# Reading a minibinder interface with M1-369, side chain by side chain

The target was M1-369, a protein from the bacterial family Paenibacillaceae, and its sequence here may represent a single domain. Its binding site ran along an exposed beta strand, with an aromatic surface alongside, a short helix at one end and polar loops at the other.

Target sequence: MNIESITVCEDTTSDFKPINITNTFYPEQSGSVQVLVQLSEIHTTTDVNFQWYISDEPEVPLATYTFSLERKSKKTRYAVGALDLRALLQLKEFNIFQKWFTIIEVEDSKRRVDFFLKKMGYGPSTLSNNFVNVPRINLKG

Starting minibinder sequence: GVSIRKLGDLVIVYERKVDGLLDDPEVREEIEEIKEEFEEIAREKMKEYGRKNPRALITVFPFSLDDDDPNDYDILVVLMVFIRLKPRKR

The 90-residue binder paired its third strand with the target's backbone between Y78 and D84. Its fourth strand lay against target residues L62, A63 and Y65, and its first helix faced the target's helix around A87. Each candidate was compared with the parent, meaning the best design up to that point. All structures and binding outcomes here were computed, and none came from an experiment.

## 1. A56G

The A56G variant was predicted to be a far worse binder than the parent. In the binder's third strand, A56 only grazed target L88 and L91, and glycine only grazed target F94. Packing against target S14 and A87 was lost elsewhere. These contacts hardly explain so large a drop, though glycine's flexibility may have destabilized the pairing strand.

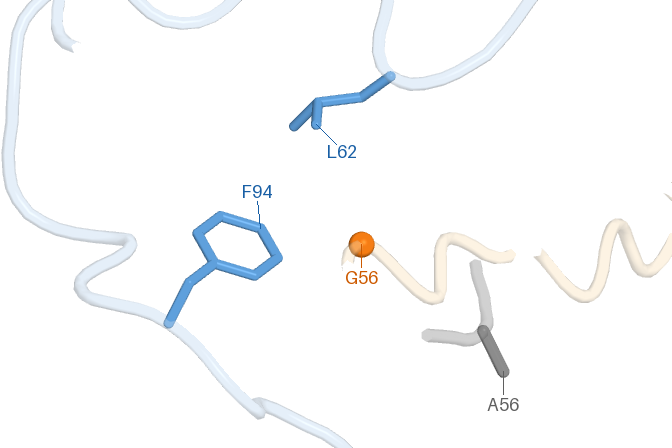
A56G near target L62 and F94, with the old binder overlaid on the new pose, the old side chain in gray, the new residue in orange and target residues in blue. Dashes in these pictures mark polar contacts in a single prediction; the discussion ignores those that don't recur across predictions.

## 2. M80F

Introducing M80F kept the binder's predicted affinity about the same. In the fourth strand, methionine rested against target A63 and Y65, and phenylalanine touched both while also reaching T64. This surface seemed to accept either hydrophobic shape.

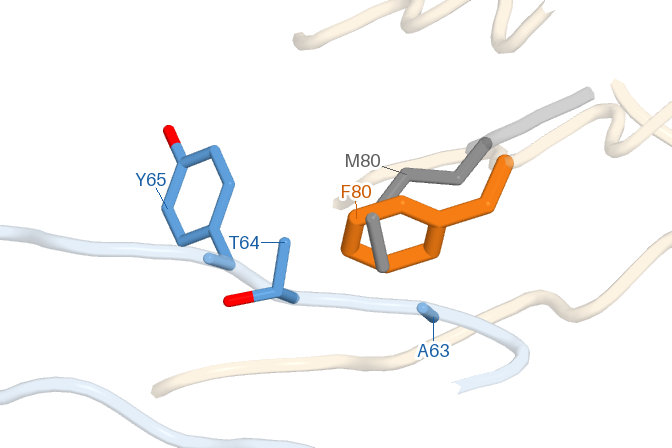
M80F beside target A63, T64 and Y65.

## 3. L76Y+M80R

Bearing L76Y+M80R, the binder was expected to bind far less strongly. Both positions lay in the fourth strand. Leucine had contacted target Y65, whereas tyrosine found no stable partner. Arginine still touched target A63 and Y65 and hydrogen-bonded to the T64 backbone, but binder R84 lost its salt bridge to target E57. Poorer hydrophobic coverage is a plausible cause, although neither substitution was tested alone.

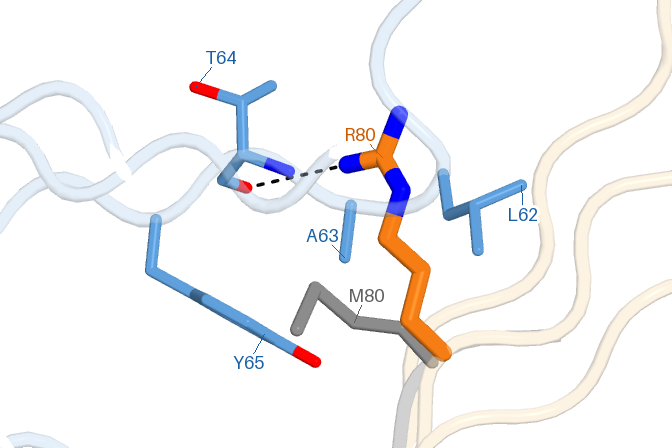
M80R beside target L62, A63, T64 and Y65.

## 4. D67E

The D67E variant was modelled to be about as good a binder as the parent. The longer loop residue moved its hydrogen bond from the backbone of target K75 to that of T76, and touched T76 in place of S73. It looked like an even trade.

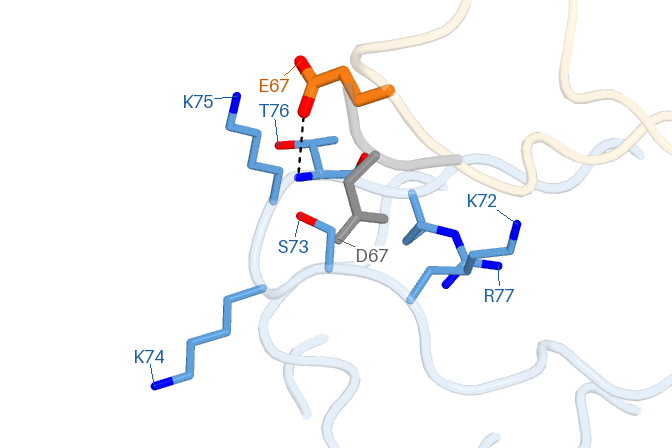
D67E alongside target residues K72 to R77.

## 5. I58E+Y73F

Introducing I58E+Y73F sharply lowered predicted affinity. In the parent, third-strand I58 paired with the backbone of target D84 and nestled against D84 and A87, while fourth-strand Y73 touched target F16. The variant could not be placed reliably on the target. Repulsion between the new glutamate and target D84 is a reasonable guess, but Y73F may also have contributed.

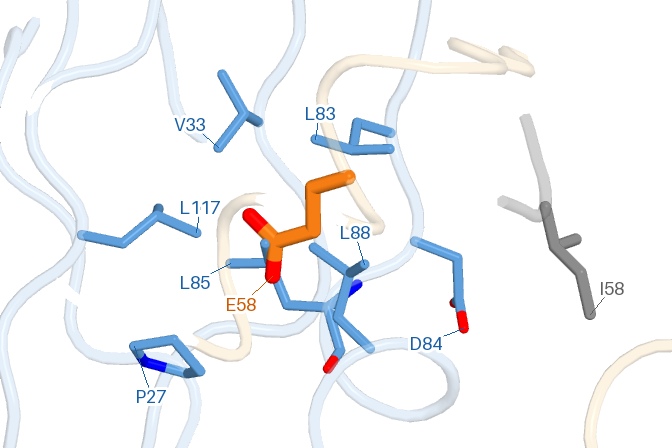
I58E, with the variant overlaid on the parent's pose, near target residues including L83, D84, L85 and L88.

## 6. K35H

With K35H, the binder was predicted to bind far less strongly. The lysine had reached from the first helix to form a salt bridge with target D84. Histidine is shorter and mostly uncharged at neutral pH, so it probably could not fill that role, though the variant's placement was too uncertain to show new contacts.

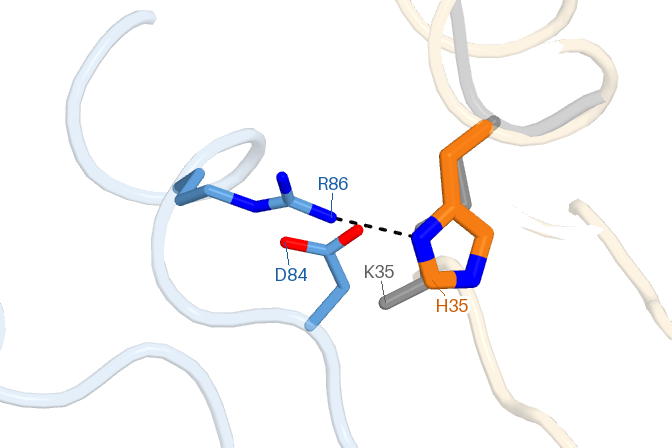
K35H near target D84 and R86.

## 7. R90N

The R90N variant roughly matched the parent in predicted binding. Neither side chain made a lasting target contact from the binder's C-terminus, so there was apparently little to gain or lose.

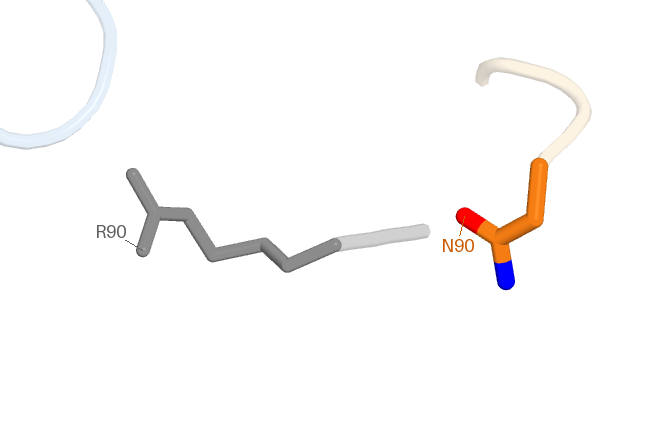
R90N, with the old binder overlaid on the new pose and no target residue close enough to draw.

## 8. E39K

Introducing E39K left computed affinity about level. In the first helix, glutamate had formed a salt bridge with target R86 while sitting near the like-charged D84. Lysine kept the contact with target A87 and hydrogen-bonded to Q90, but binder E32 also lost its bridge to R86. Relieved repulsion may have offset lost attraction.

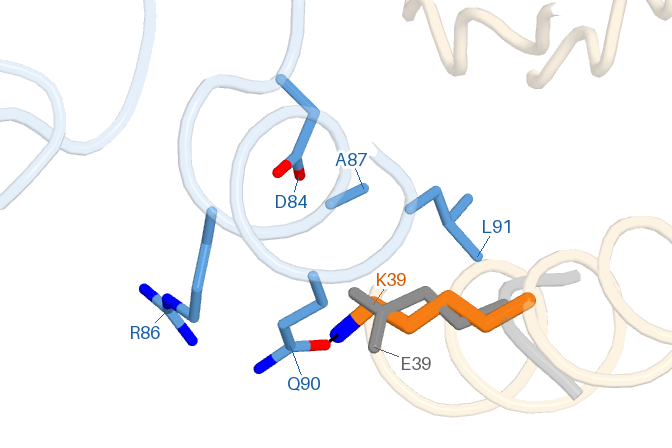
E39K among target D84, R86, A87, Q90 and L91.

## 9. F61D

Carrying F61D, the binder was expected to bind less strongly. The third-strand phenylalanine had sat among target F50, Y65, F67 and G81. Aspartate retained only Y65, hydrogen-bonding to it while binder E15 lost its own hold there. A small charged group was probably a poor replacement for a ring in this aromatic pocket.

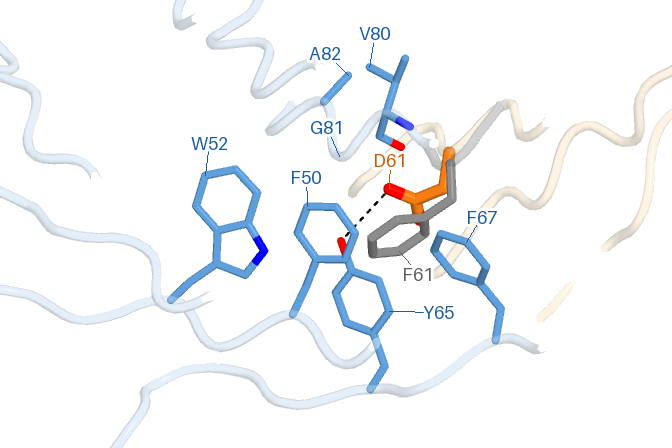
F61D among target residues including F50, Y65, F67 and G81.

## 10. E32H+V60M

The E32H+V60M variant was predicted to be about as good a binder as the parent. Histidine gave up a first-helix salt bridge to target R86. In the third strand, methionine preserved the backbone hydrogen bond to target A82 and added packing against it. The effects may have cancelled, or both may have been small.

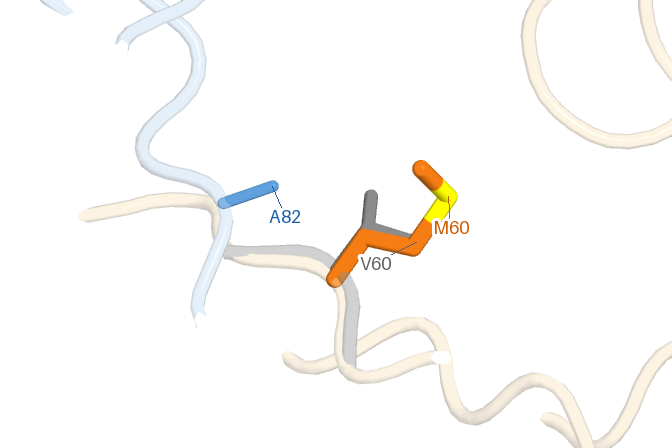
V60M beside target A82.

## 11. L65D+R88K

Introducing L65D+R88K kept modelled affinity about the same. Loop residue L65 had only brushed target K72 and R77, and aspartate formed a salt bridge with K72. In the binder's tail, R88 had no stable contact and lysine scarcely reached target V60. The new bridge may have added little because water competes for exposed charges.

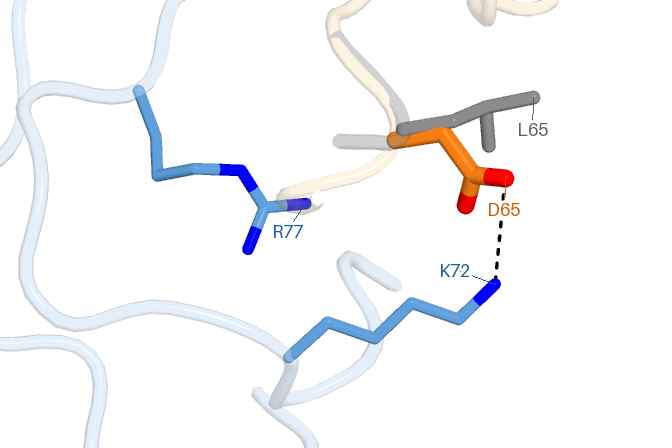
L65D near target K72 and R77.

## 12. F63E

Bearing F63E, the binder was predicted to bind far more weakly. The third-strand ring had pressed against target F67, L69 and A79. Glutamate kept only L69 and gained a salt bridge to target R77, while binder S64 lost a hydrogen bond to target Y78. The charge pair apparently could not repay the lost hydrophobic packing.

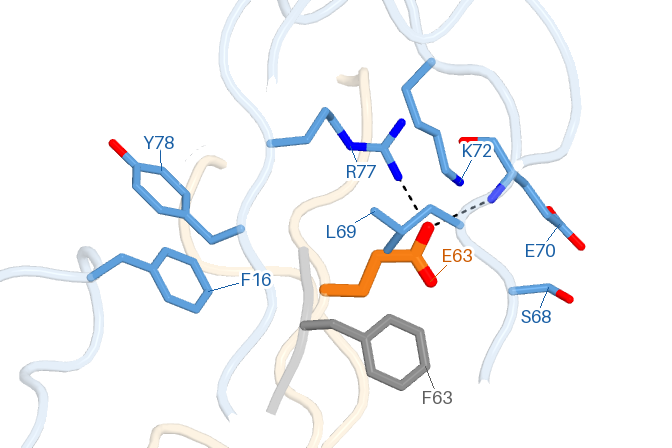
F63E near target residues including L69, R77 and Y78.

## 13. P62R

The P62R variant was predicted to be a better binder than the parent. In the third strand, proline had leaned on target V80 and paired with its backbone. Arginine kept that pairing, hydrogen-bonded to target T12 and the backbone of T13 and S14, and lay against S14 and F16. Its long reach and polar tip likely explained the gain. This candidate became the parent.

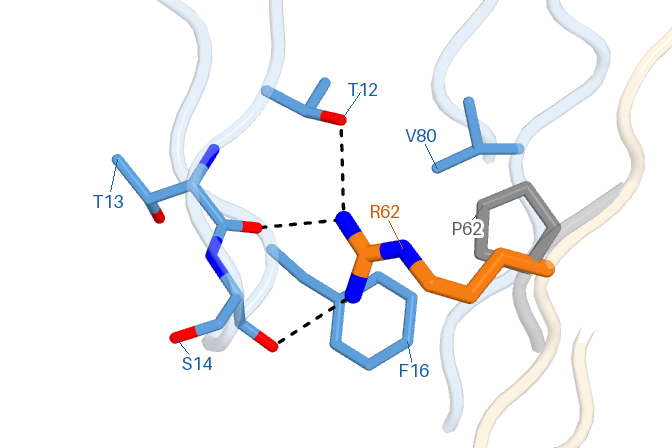
P62R with target T12, T13, S14, F16 and V80.

## 14. E39D

Introducing E39D into the new parent left predicted affinity about unchanged. The shorter acid lost the salt bridge to target R86 and only skimmed A87 and Q90, while binder A42 and R43 lost contact with target L91. As with E39K, this bridge appeared dispensable.

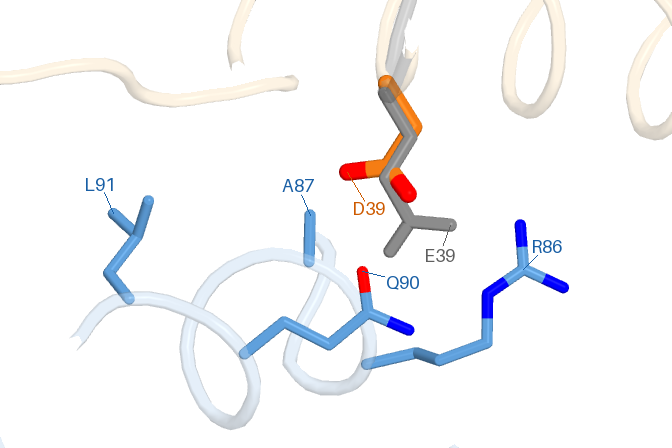
E39D facing target R86, A87, Q90 and L91.

## 15. E39I+P54V

With E39I+P54V, the binder was expected to bind more strongly. Isoleucine gave up the bridge to target R86 but settled against both A87 and L91, and binder E36 now paired with R86. Third-strand position 54 only grazed target E93 before and after, while binder R51 gained packing on E93. Hydrophobic contact between the helices may have helped, as may valine's preference for strands, and the two cannot be separated. Both substitutions joined P62R in the parent.

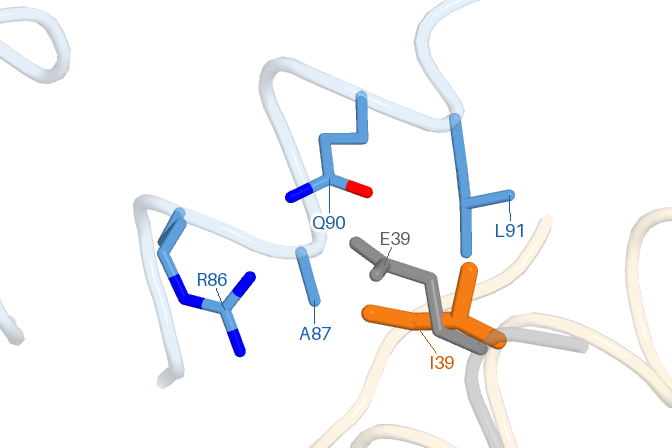
E39I facing target R86, A87, Q90 and L91.

## 16. R5M+F63Y

The R5M+F63Y variant was computed to bind about as well as the parent. Methionine lost the loop arginine's packing and hydrogen bond to target P61. Tyrosine contacted target F67, L69 and A79 just as phenylalanine had, which, set beside F63E, suggested that the ring's packing was what mattered.

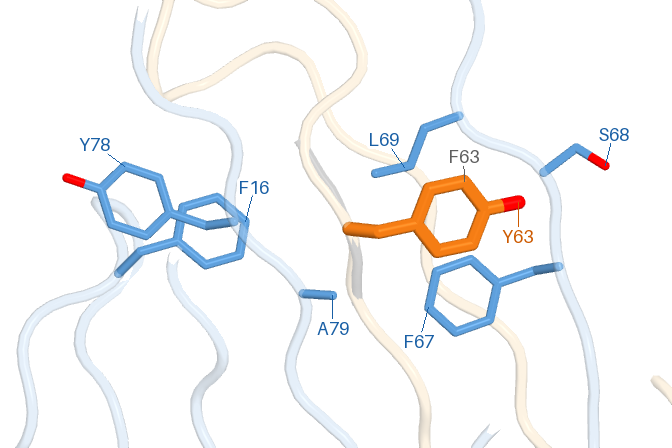
F63Y among target residues including F67, L69 and A79.

## 17. I58V+R62K

Introducing I58V+R62K roughly preserved predicted affinity. In the third strand, valine retained isoleucine's contacts with target D84 and A87. Lysine, like arginine, reached target T12, T13 and F16, although it no longer engaged S14. Both replacements kept the chemical character of their positions.

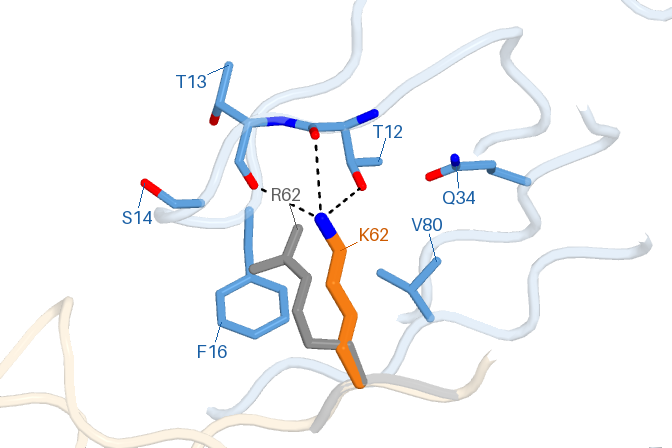
R62K near target residues including T12, T13, F16 and V80.

## 18. E36D+R51K

Bearing E36D+R51K, the binder was predicted to bind with essentially unchanged strength. The shorter first-helix acid still paired with target R86. The loop lysine touched target E93 without arginine's salt bridge, and binder D68 gained a bridge to target K75. These peripheral charges seemed easy to rearrange.

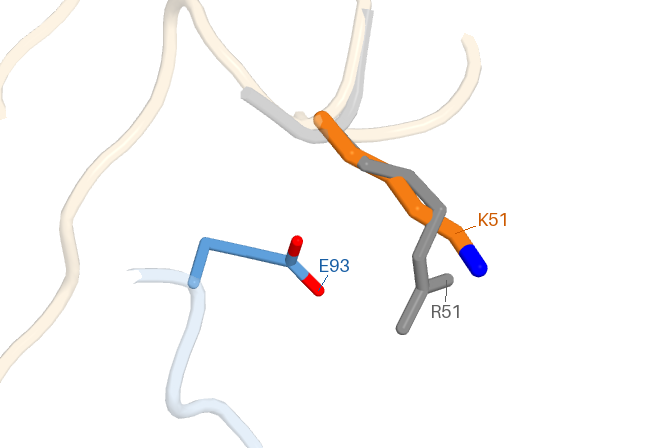
R51K beside target E93.

## What the predictions favor against M1-369

The best design carried E39I+P54V+P62R and was predicted to bind far better than the starting binder, with a confidently modelled interface.

Final sequence: GVSIRKLGDLVIVYERKVDGLLDDPEVREEIEEIKEEFIEIAREKMKEYGRKNVRALITVFRFSLDDDDPNDYDILVVLMVFIRLKPRKR

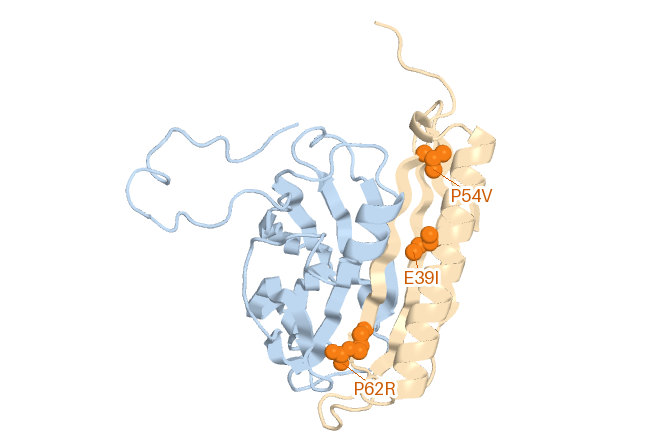
The final complex, with the target in pale blue, the binder in pale orange and side chains that differ from the start as orange spheres.

The predictions favored a binder strand, spanning positions 58 to 64, paired with the target's exposed backbone. Along it, they preferred phenylalanine at 61 for the pocket around target Y65 and F67, phenylalanine or tyrosine at 63, and isoleucine or valine at 58. Position 62 did best with a long hydrogen-bond donor, arginine or lysine, reaching toward target T12 and T13.

Around that strand, they favored hydrophobic residues at binder positions 76 and 80 over target Y65, and lysine at 35 opposite target D84. Isoleucine at binder position 39, facing target A87 and L91, was favored together with valine at 54.

The binder changes to avoid were acids at 61 or 63, glycine at 56, histidine at 35, and the combinations I58E+Y73F and L76Y+M80R. The loop and tail substitutions tried made little difference to predicted binding, and new polar contacts did not make up for removing a ring from the center of the interface.